How can a small helical protein grip a surface where greasy side chains lie among charged ones and exposed backbone? It must cover the nonpolar patches while leaving polar groups in contact with water or a suitable partner. Here the surface belongs to NADH dehydrogenase, and the binder is a 93-residue minibinder. All structures and binding effects described here are computed estimates that experiments would have to confirm.

The target sequence, possibly a single domain, is: MNLEPVGKIIDKHQCKRTALISILHDIQDRYHHLPKEALKKVASRLQMDPNDIYGVATFYKSFSLIPKGKHSITLCLGTACHVRGGQNILRELTKCLGIGPGQTTKDKQFSLNAVNCLGVCAIGPVMLVDGKFYGEMNPVKTKRMMEKLDTNRSGVRS

The starting binder is: SFEALKELIENADDKESVKRIKKMVDDMLERLLDRNLSSEQKRAIFALMAALHEFIRRFEAAEDGDEDALEAFEEAKERLVSQLEKVYDFFNQ

Structure prediction before any mutation:
Amino acid sequence: MNLEPVGKIIDKHQCKRTALISILHDIQDRYHHLPKEALKKVASRLQMDPNDIYGVATFYKSFSLIPKGKHSITLCLGTACHVRGGQNILRELTKCLGIGPGQTTKDKQFSLNAVNCLGVCAIGPVMLVDGKFYGEMNPVKTKRMMEKLDTNRSGVRS
Amino acid sequence: SFEALKELIENADDKESVKRIKKMVDDMLERLLDRNLSSEQKRAIFALMAALHEFIRRFEAAEDGDEDALEAFEEAKERLVSQLEKVYDFFNQ
Repeated sequence: MNLEPVGKIIDKHQCKRTALISILHDIQDRYHHLPKEALKKVASRLQMDPNDIYGVATFYKSFSLIPKGKHSITLCLGTACHVRGGQNILRELTKCLGIGPGQTTKDKQFSLNAVNCLGVCAIGPVMLVDGKFYGEMNPVKTKRMMEKLDTNRSGVRS
Repeated sequence: SFEALKELIENADDKESVKRIKKMVDDMLERLLDRNLSSEQKRAIFALMAALHEFIRRFEAAEDGDEDALEAFEEAKERLVSQLEKVYDFFNQ
């Protein structure tokens, strides 16, 4: 992984400790996550305790230490969604993507997560795809949606 | 002083006021980071940094006068004042 841009980002902020949050945002914008080696370089250049920087990076929802896939899929597995067939949807996602919750596909196209509630269980089963809610999901709708996203990532348009 | 900075934040409406606020908060943060800090004090300092970052971002988004962006900027002011107050409570008598 080329970390030369990390040095330029730190230099842009004049190596100031008060710019830590801005530096981390710029790194995440460039790399789509916070690489551990980038955080070590930030700690060294700002002369800060690496544990403090790791604490910031893990505490704020806007930061991620794990590369995210191009498409983010979050499934609600709360009690109401579970009763309405959430497990069948999870099985279909696992089959289509080859990954389980908390994982990202090898080609970095999809990340899958599961949560207990998305706050809209009345229209469940609910899935969140790239920030958009989809209610009343079932395995057929799920497969169709994944196929559409797969086709778009291939770069071929009809 | 805290009260002067609070008033500047609440009344912020242009680049010069935001720039002044940023400098004042950055100067305060630099002094605090030179101290021996408890875990709670560090958390308050980093939360203040995050609130300042968001305040500046939302000011920049609101420069074109969009009503939703202006509302978001007012909310960012409230968040920044709240975090500033917590830092003052932790570090001043």

Initially, the binder's helix 2 lies against the target's R17 and T18, while helix 3 meets helical residues such as I21 and V56. Each candidate is compared with the reference, the best design so far, whose edits it inherits.

What do D26G and L33Y do in helix 2? Predicted affinity falls. Glycine nearly lets go of the target's T18. Tyrosine reaches the target's M48 and hydrogen-bonds to D49 and D52, but the backbone hydrogen bond from position 33 to the target's R17 disappears, as does binder D34's salt bridge to that arginine. The new contacts apparently fail to repay the losses, and glycine may also loosen the helix.

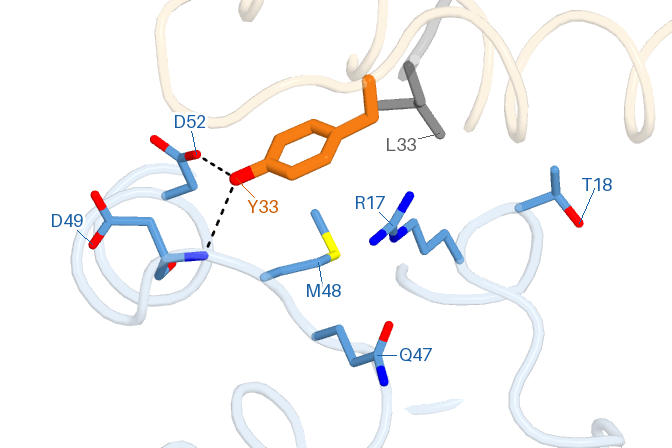
L33Y near the target's R17, M48, D49 and D52, with the old side chain gray, the new one orange and target residues blue. Throughout, dashed lines are the polar contacts of just the one model drawn; the discussion ignores those that don't recur across predictions.

How does helix 3 respond to R43H and F46L? This candidate is expected to be a much weaker binder. Position 43 has no lasting target contact either way. F46 lies against the target's L20, M48, D52 and V56 and makes a backbone hydrogen bond with Y60, whereas leucine keeps only V56. That makes F46L the likelier cause, though it is not tested alone.

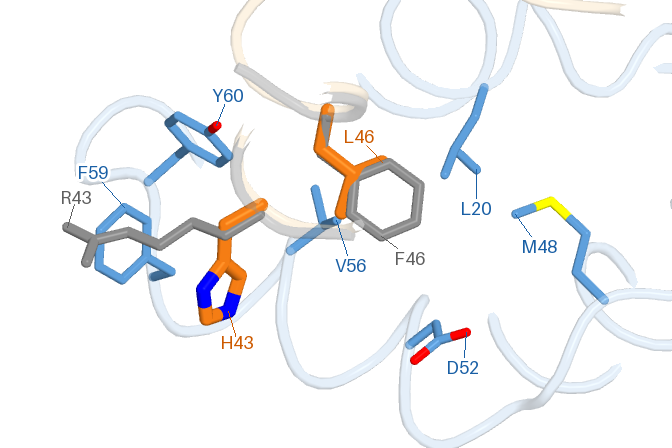
F46L and R43H, with the target's L20, M48, D52, V56 and Y60.

What about H53Y in helix 3 with A69N in helix 4? Predicted affinity rises, and this becomes the reference. Tyrosine covers the target's I21, S22 and H25 as histidine did, without the hydrogen bond to S22. Where alanine had no stable contact, N69 meets the target's K132 and hydrogen-bonds to the backbone of F133. An amide suits an exposed strand, but the binder also shifts position, so the credit is hard to assign.

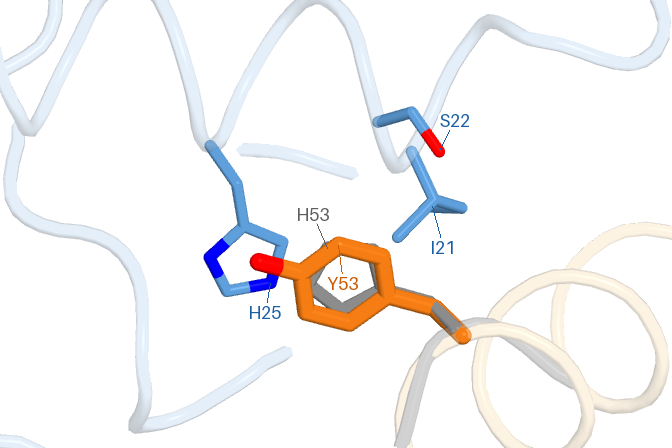
H53Y beside the target's I21, S22 and H25, with the old binder laid onto the new pose.

Where do E30S in helix 2 and N69L in helix 4 lead? Predicted affinity holds about level, so the reference stays. Serine gives up a salt bridge to the target's R17, and leucine loses hold of the target's K132 and F133. The pose moves again, and the contacts do not explain why these losses cost so little.

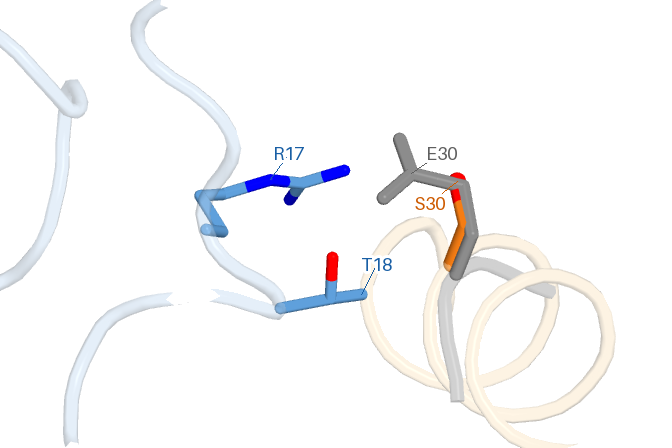
E30S beside the target's R17 and T18.

Do D68V and E75K change matters in helix 4? The pair is expected to help and is carried forward. Aspartate's hydrogen bond to the backbone of the target's G135 gives way to valine's contacts with V120, F133 and Y134. K75 withdraws from the target's V120, while binder E67 and E71 settle against I123 and V120, respectively. A nonpolar side chain plausibly fits this greasy patch better than a charge that must shed water.

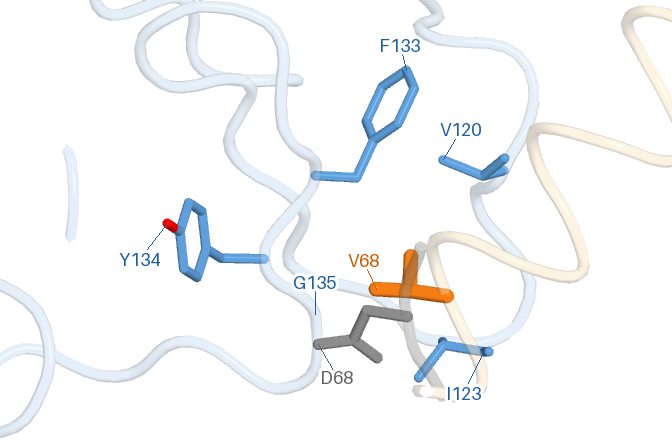
D68V among the target's V120, I123, F133, Y134 and G135.

What follows from F46A in helix 3 and E71Q in helix 4? By the model, binding is about as likely as before, and neither edit is kept. Alanine abandons the ring's contacts with the target's L20, M48, D52 and V56, and glutamine only grazes V120 and A122. The contacts leave it unclear why alanine is tolerated when the leucine candidate fared so poorly. The ring is evidently not indispensable in this setting.

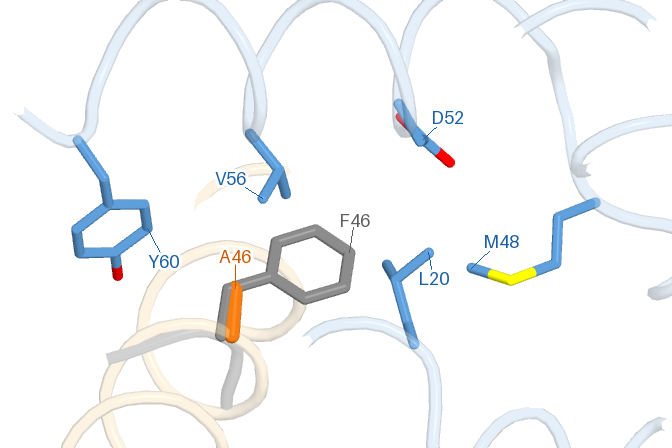
F46A facing the target's L20, M48, D52, V56 and Y60.

How do K42Y and R58M fare in helix 3? They are expected to hurt. Tyrosine cannot reproduce lysine's salt bridge with the target's D52. Methionine still touches the target's F133 but loses arginine's hydrogen bond to the G131 backbone. Each edit removes a positive charge and a polar link, so either could be responsible.

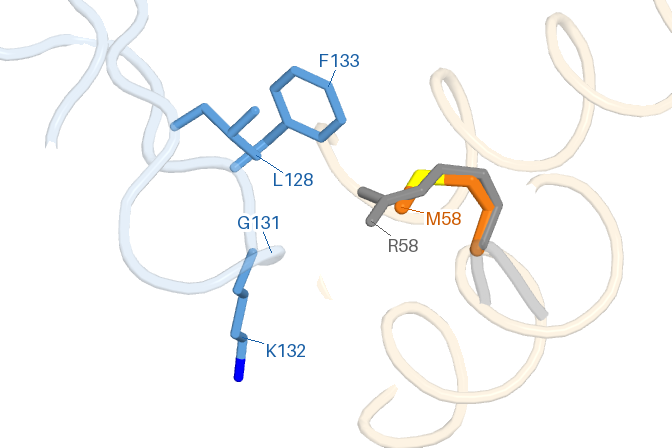
R58M near the target's L128, G131, K132 and F133.

What happens with A61N in helix 3 and E71M in helix 4? The candidate is expected to be a stronger binder and takes over as the reference. Alanine only brushed the target's G131 and K132, whereas asparagine hydrogen-bonds to the G131 backbone and rests against K132. Methionine keeps glutamate's contact with the target's V120 and adds I123. Both edits match their surroundings, an amide by backbone and a flexible nonpolar chain by greasy residues, and both may contribute.

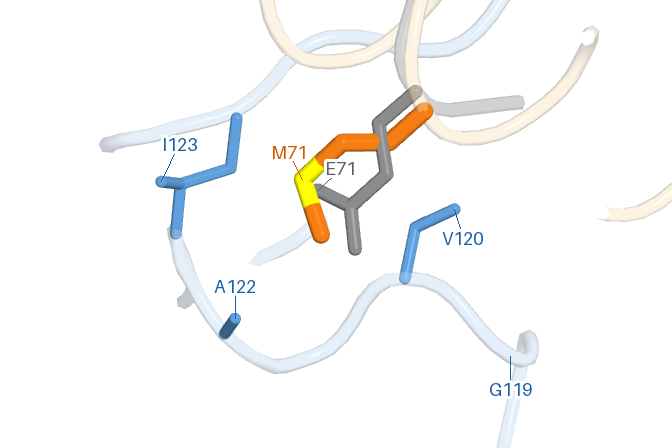
E71M beside the target's G119, V120, A122 and I123.

What comes of N61Q in helix 3 with N69Y in helix 4? Predicted affinity falls sharply. Glutamine keeps the hydrogen bond to the target's G131 but leaves K132, while tyrosine preserves asparagine's contacts with K132 and F133. Elsewhere, binder R58 loses its bond to G131, D64 its salt bridge to K132, and M49 its contact with I21. The larger side chains may disturb how their neighbors sit.

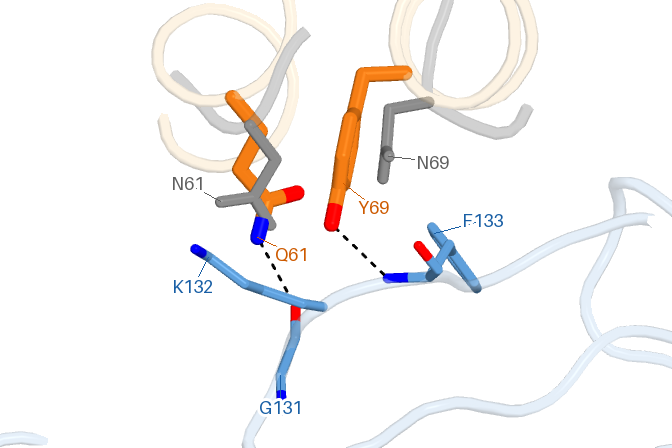
N69Y and N61Q by the target's G131, K132 and F133.

And L29K in helix 2 together with F46L? Binding is far less likely, by the model. Beforehand, L29 skims the target's T18 and F46 covers the patch around L20 and V56. Afterward, the binder cannot be placed reliably, so there are no new contacts to interpret. F46L again accompanies a large drop, although a charge at position 29 could also be to blame.

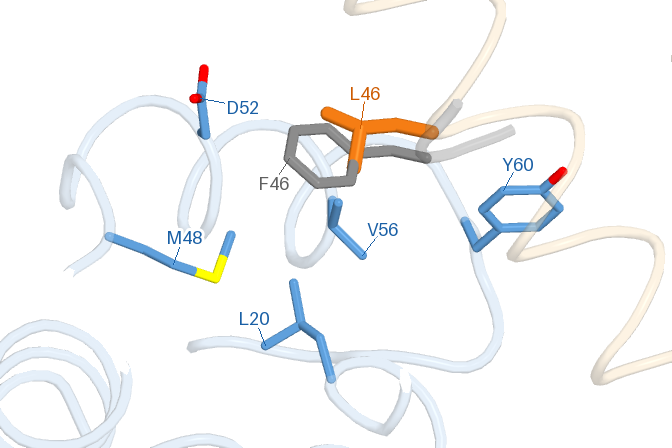
F46L with the target's L20, M48, D52, V56 and Y60.

What is the effect of Y53W in helix 3 and E67M in helix 4? Predicted affinity hardly moves, and the reference stands. Tryptophan meets the target's I21, S22 and H25 just as tyrosine does, and methionine takes over glutamate's contact with I123. Larger or greasier side chains find no new partners here.

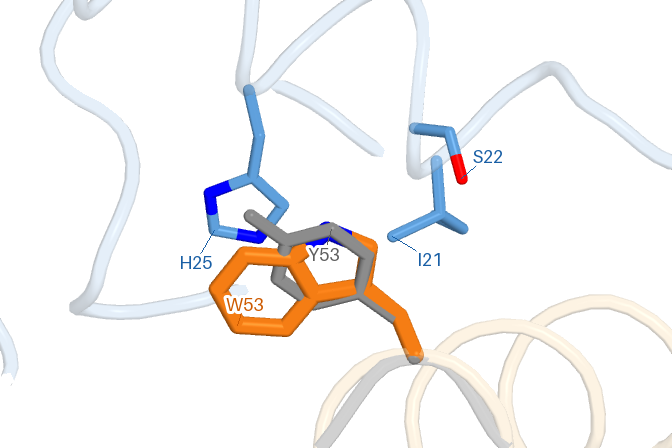
Y53W against the target's I21, S22 and H25.

How does helix 2 take K23R and D26N? They are expected neither to help nor to hurt, and are left behind. Position 23 stays clear of the target, and asparagine sits closer to the target's T18 than aspartate does. That contact at the rim seems to count for little.

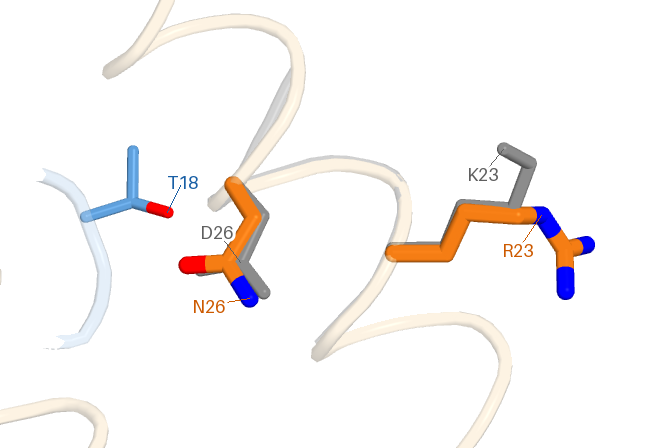
D26N and K23R, with the target's T18.

What if helix 3 receives Y53H and R57Q? The candidate is expected to bind about as well as the reference, which remains. Histidine restores the hydrogen bond to the target's S22, glutamine loses arginine's bond to the D130 backbone, and binder L29 moves against T18. These changes may cancel, or tyrosine may never have offered much over histidine.

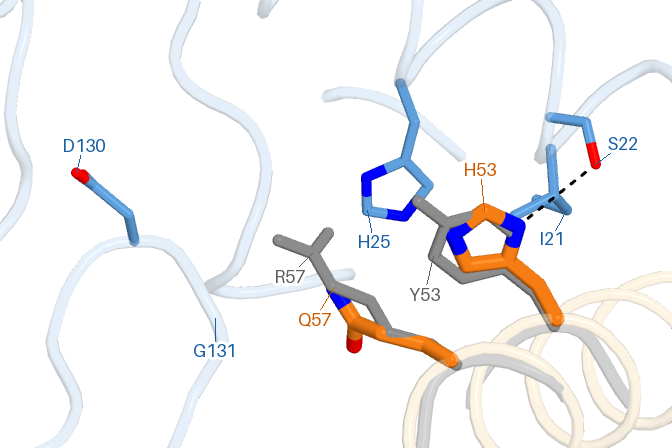
Y53H and R57Q, with the target's I21, S22, H25, D130 and G131.

How do Y53F in helix 3 and A72E in helix 4 compare? They are expected to hurt considerably. Phenylalanine keeps tyrosine's contacts with the target's I21, S22 and H25. Glutamate, however, brings a charge against the target's V120 and F133, where alanine touched only F133. Binder V68 loses the target's Y134 and G135, and binder E30 its salt bridge to R17. Since other rings are tolerated at 53, suspicion falls on A72E.

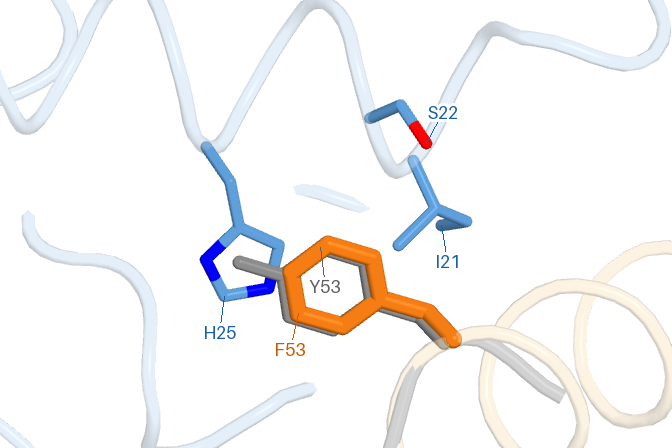
Y53F beside the target's I21, S22 and H25.

What results from A50G in helix 3 and E67D in helix 4? Predicted affinity is essentially unchanged, so the reference holds. The shorter residues ease away from the target's Y60 and I123, respectively, while the backbone hydrogen bond with Y60 passes from binder A47 to F46. Neither weakened contact appears decisive.

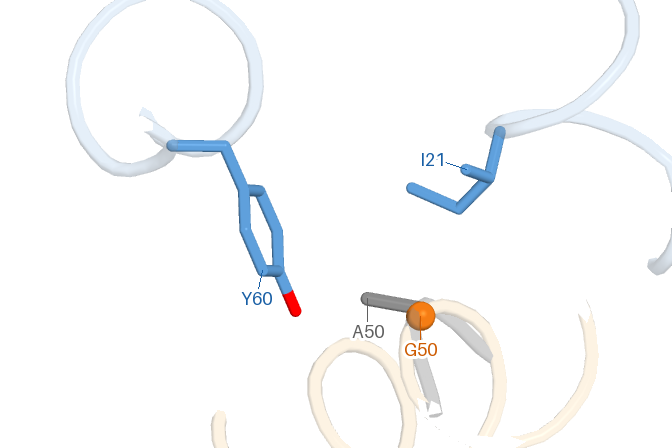
A50G near the target's I21 and Y60.

What does R57K in helix 3 do alongside N69Y? The model makes this candidate much less likely to bind. Lysine loses the hydrogen bond to the target's D130 backbone, but so did glutamine, without an evident penalty. Y69 again keeps the target's K132 and F133, yet binder R58 and N61 both lose their bonds to G131. This repeated disruption suggests that the bulky ring unsettles the neighboring hydrogen bonds.

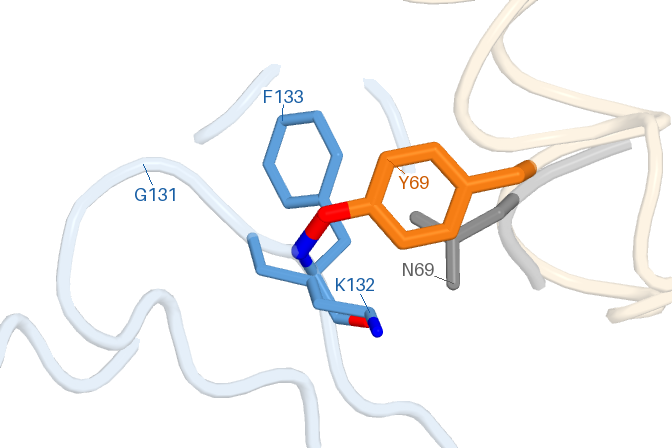
N69Y beside the target's G131, K132 and F133.

How does helix 4 respond to V68Y and A72G? Predicted affinity drops steeply. In the reference, valine nestles among the target's V120, I123, V126, F133, Y134 and G135. Tyrosine retains only I123 and G135 of these and reaches out to hydrogen-bond with E136, while glycine nearly loses the target's F133. The new bond probably cannot make up for uncovering the nonpolar patch.

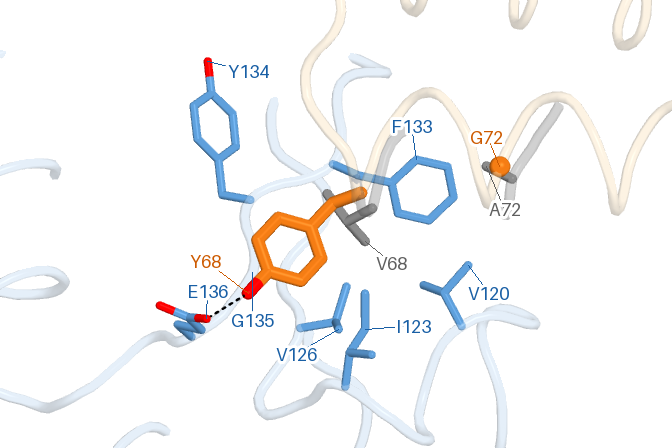
V68Y and A72G, with the target's V120, I123, V126, F133, Y134, G135 and E136.

The best design overall therefore carries H53Y, A61N, D68V, A69N, E71M and E75K. It is expected to be a much stronger binder than the start, and its interface is predicted with confidence.

Its sequence is: SFEALKELIENADDKESVKRIKKMVDDMLERLLDRNLSSEQKRAIFALMAALYEFIRRFENAEDGDEVNLMAFEKAKERLVSQLEKVYDFFNQ

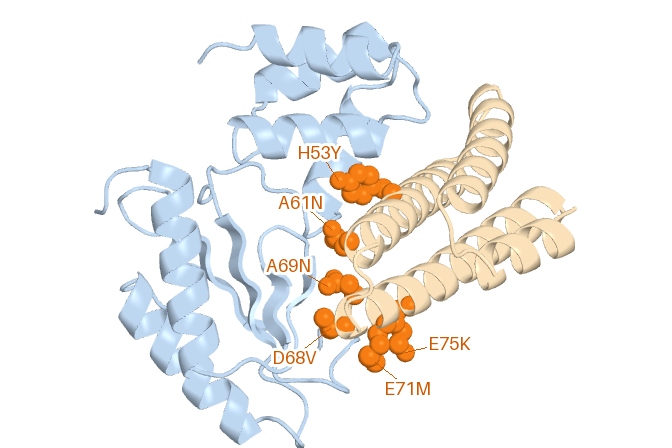
The whole final complex, with the target pale blue, the binder pale orange and side chains that differ from the start as orange spheres.

So what does this target want? Although paired edits leave individual credit uncertain, the predictions favor nonpolar cover for its V120, I123 and F133, supplied by a compact V68, a flexible M71 and a small A72. Along the target's G131 to F133, they favor hydrogen-bonding side chains, namely binder R58, N61 and N69. They also favor keeping binder L33 and D34 at the target's R17, and a positive K42 opposite its D52.

Binder position 53 accepts histidine, tyrosine or tryptophan against the target's I21, S22 and H25, and position 67 is permissive. Phenylalanine at 46 covers the target's L20, M48 and V56, though alanine is tolerated in one pairing. The predictions argue against leucine at 46, tyrosine at 68 or 69, and glutamate or glycine at 72.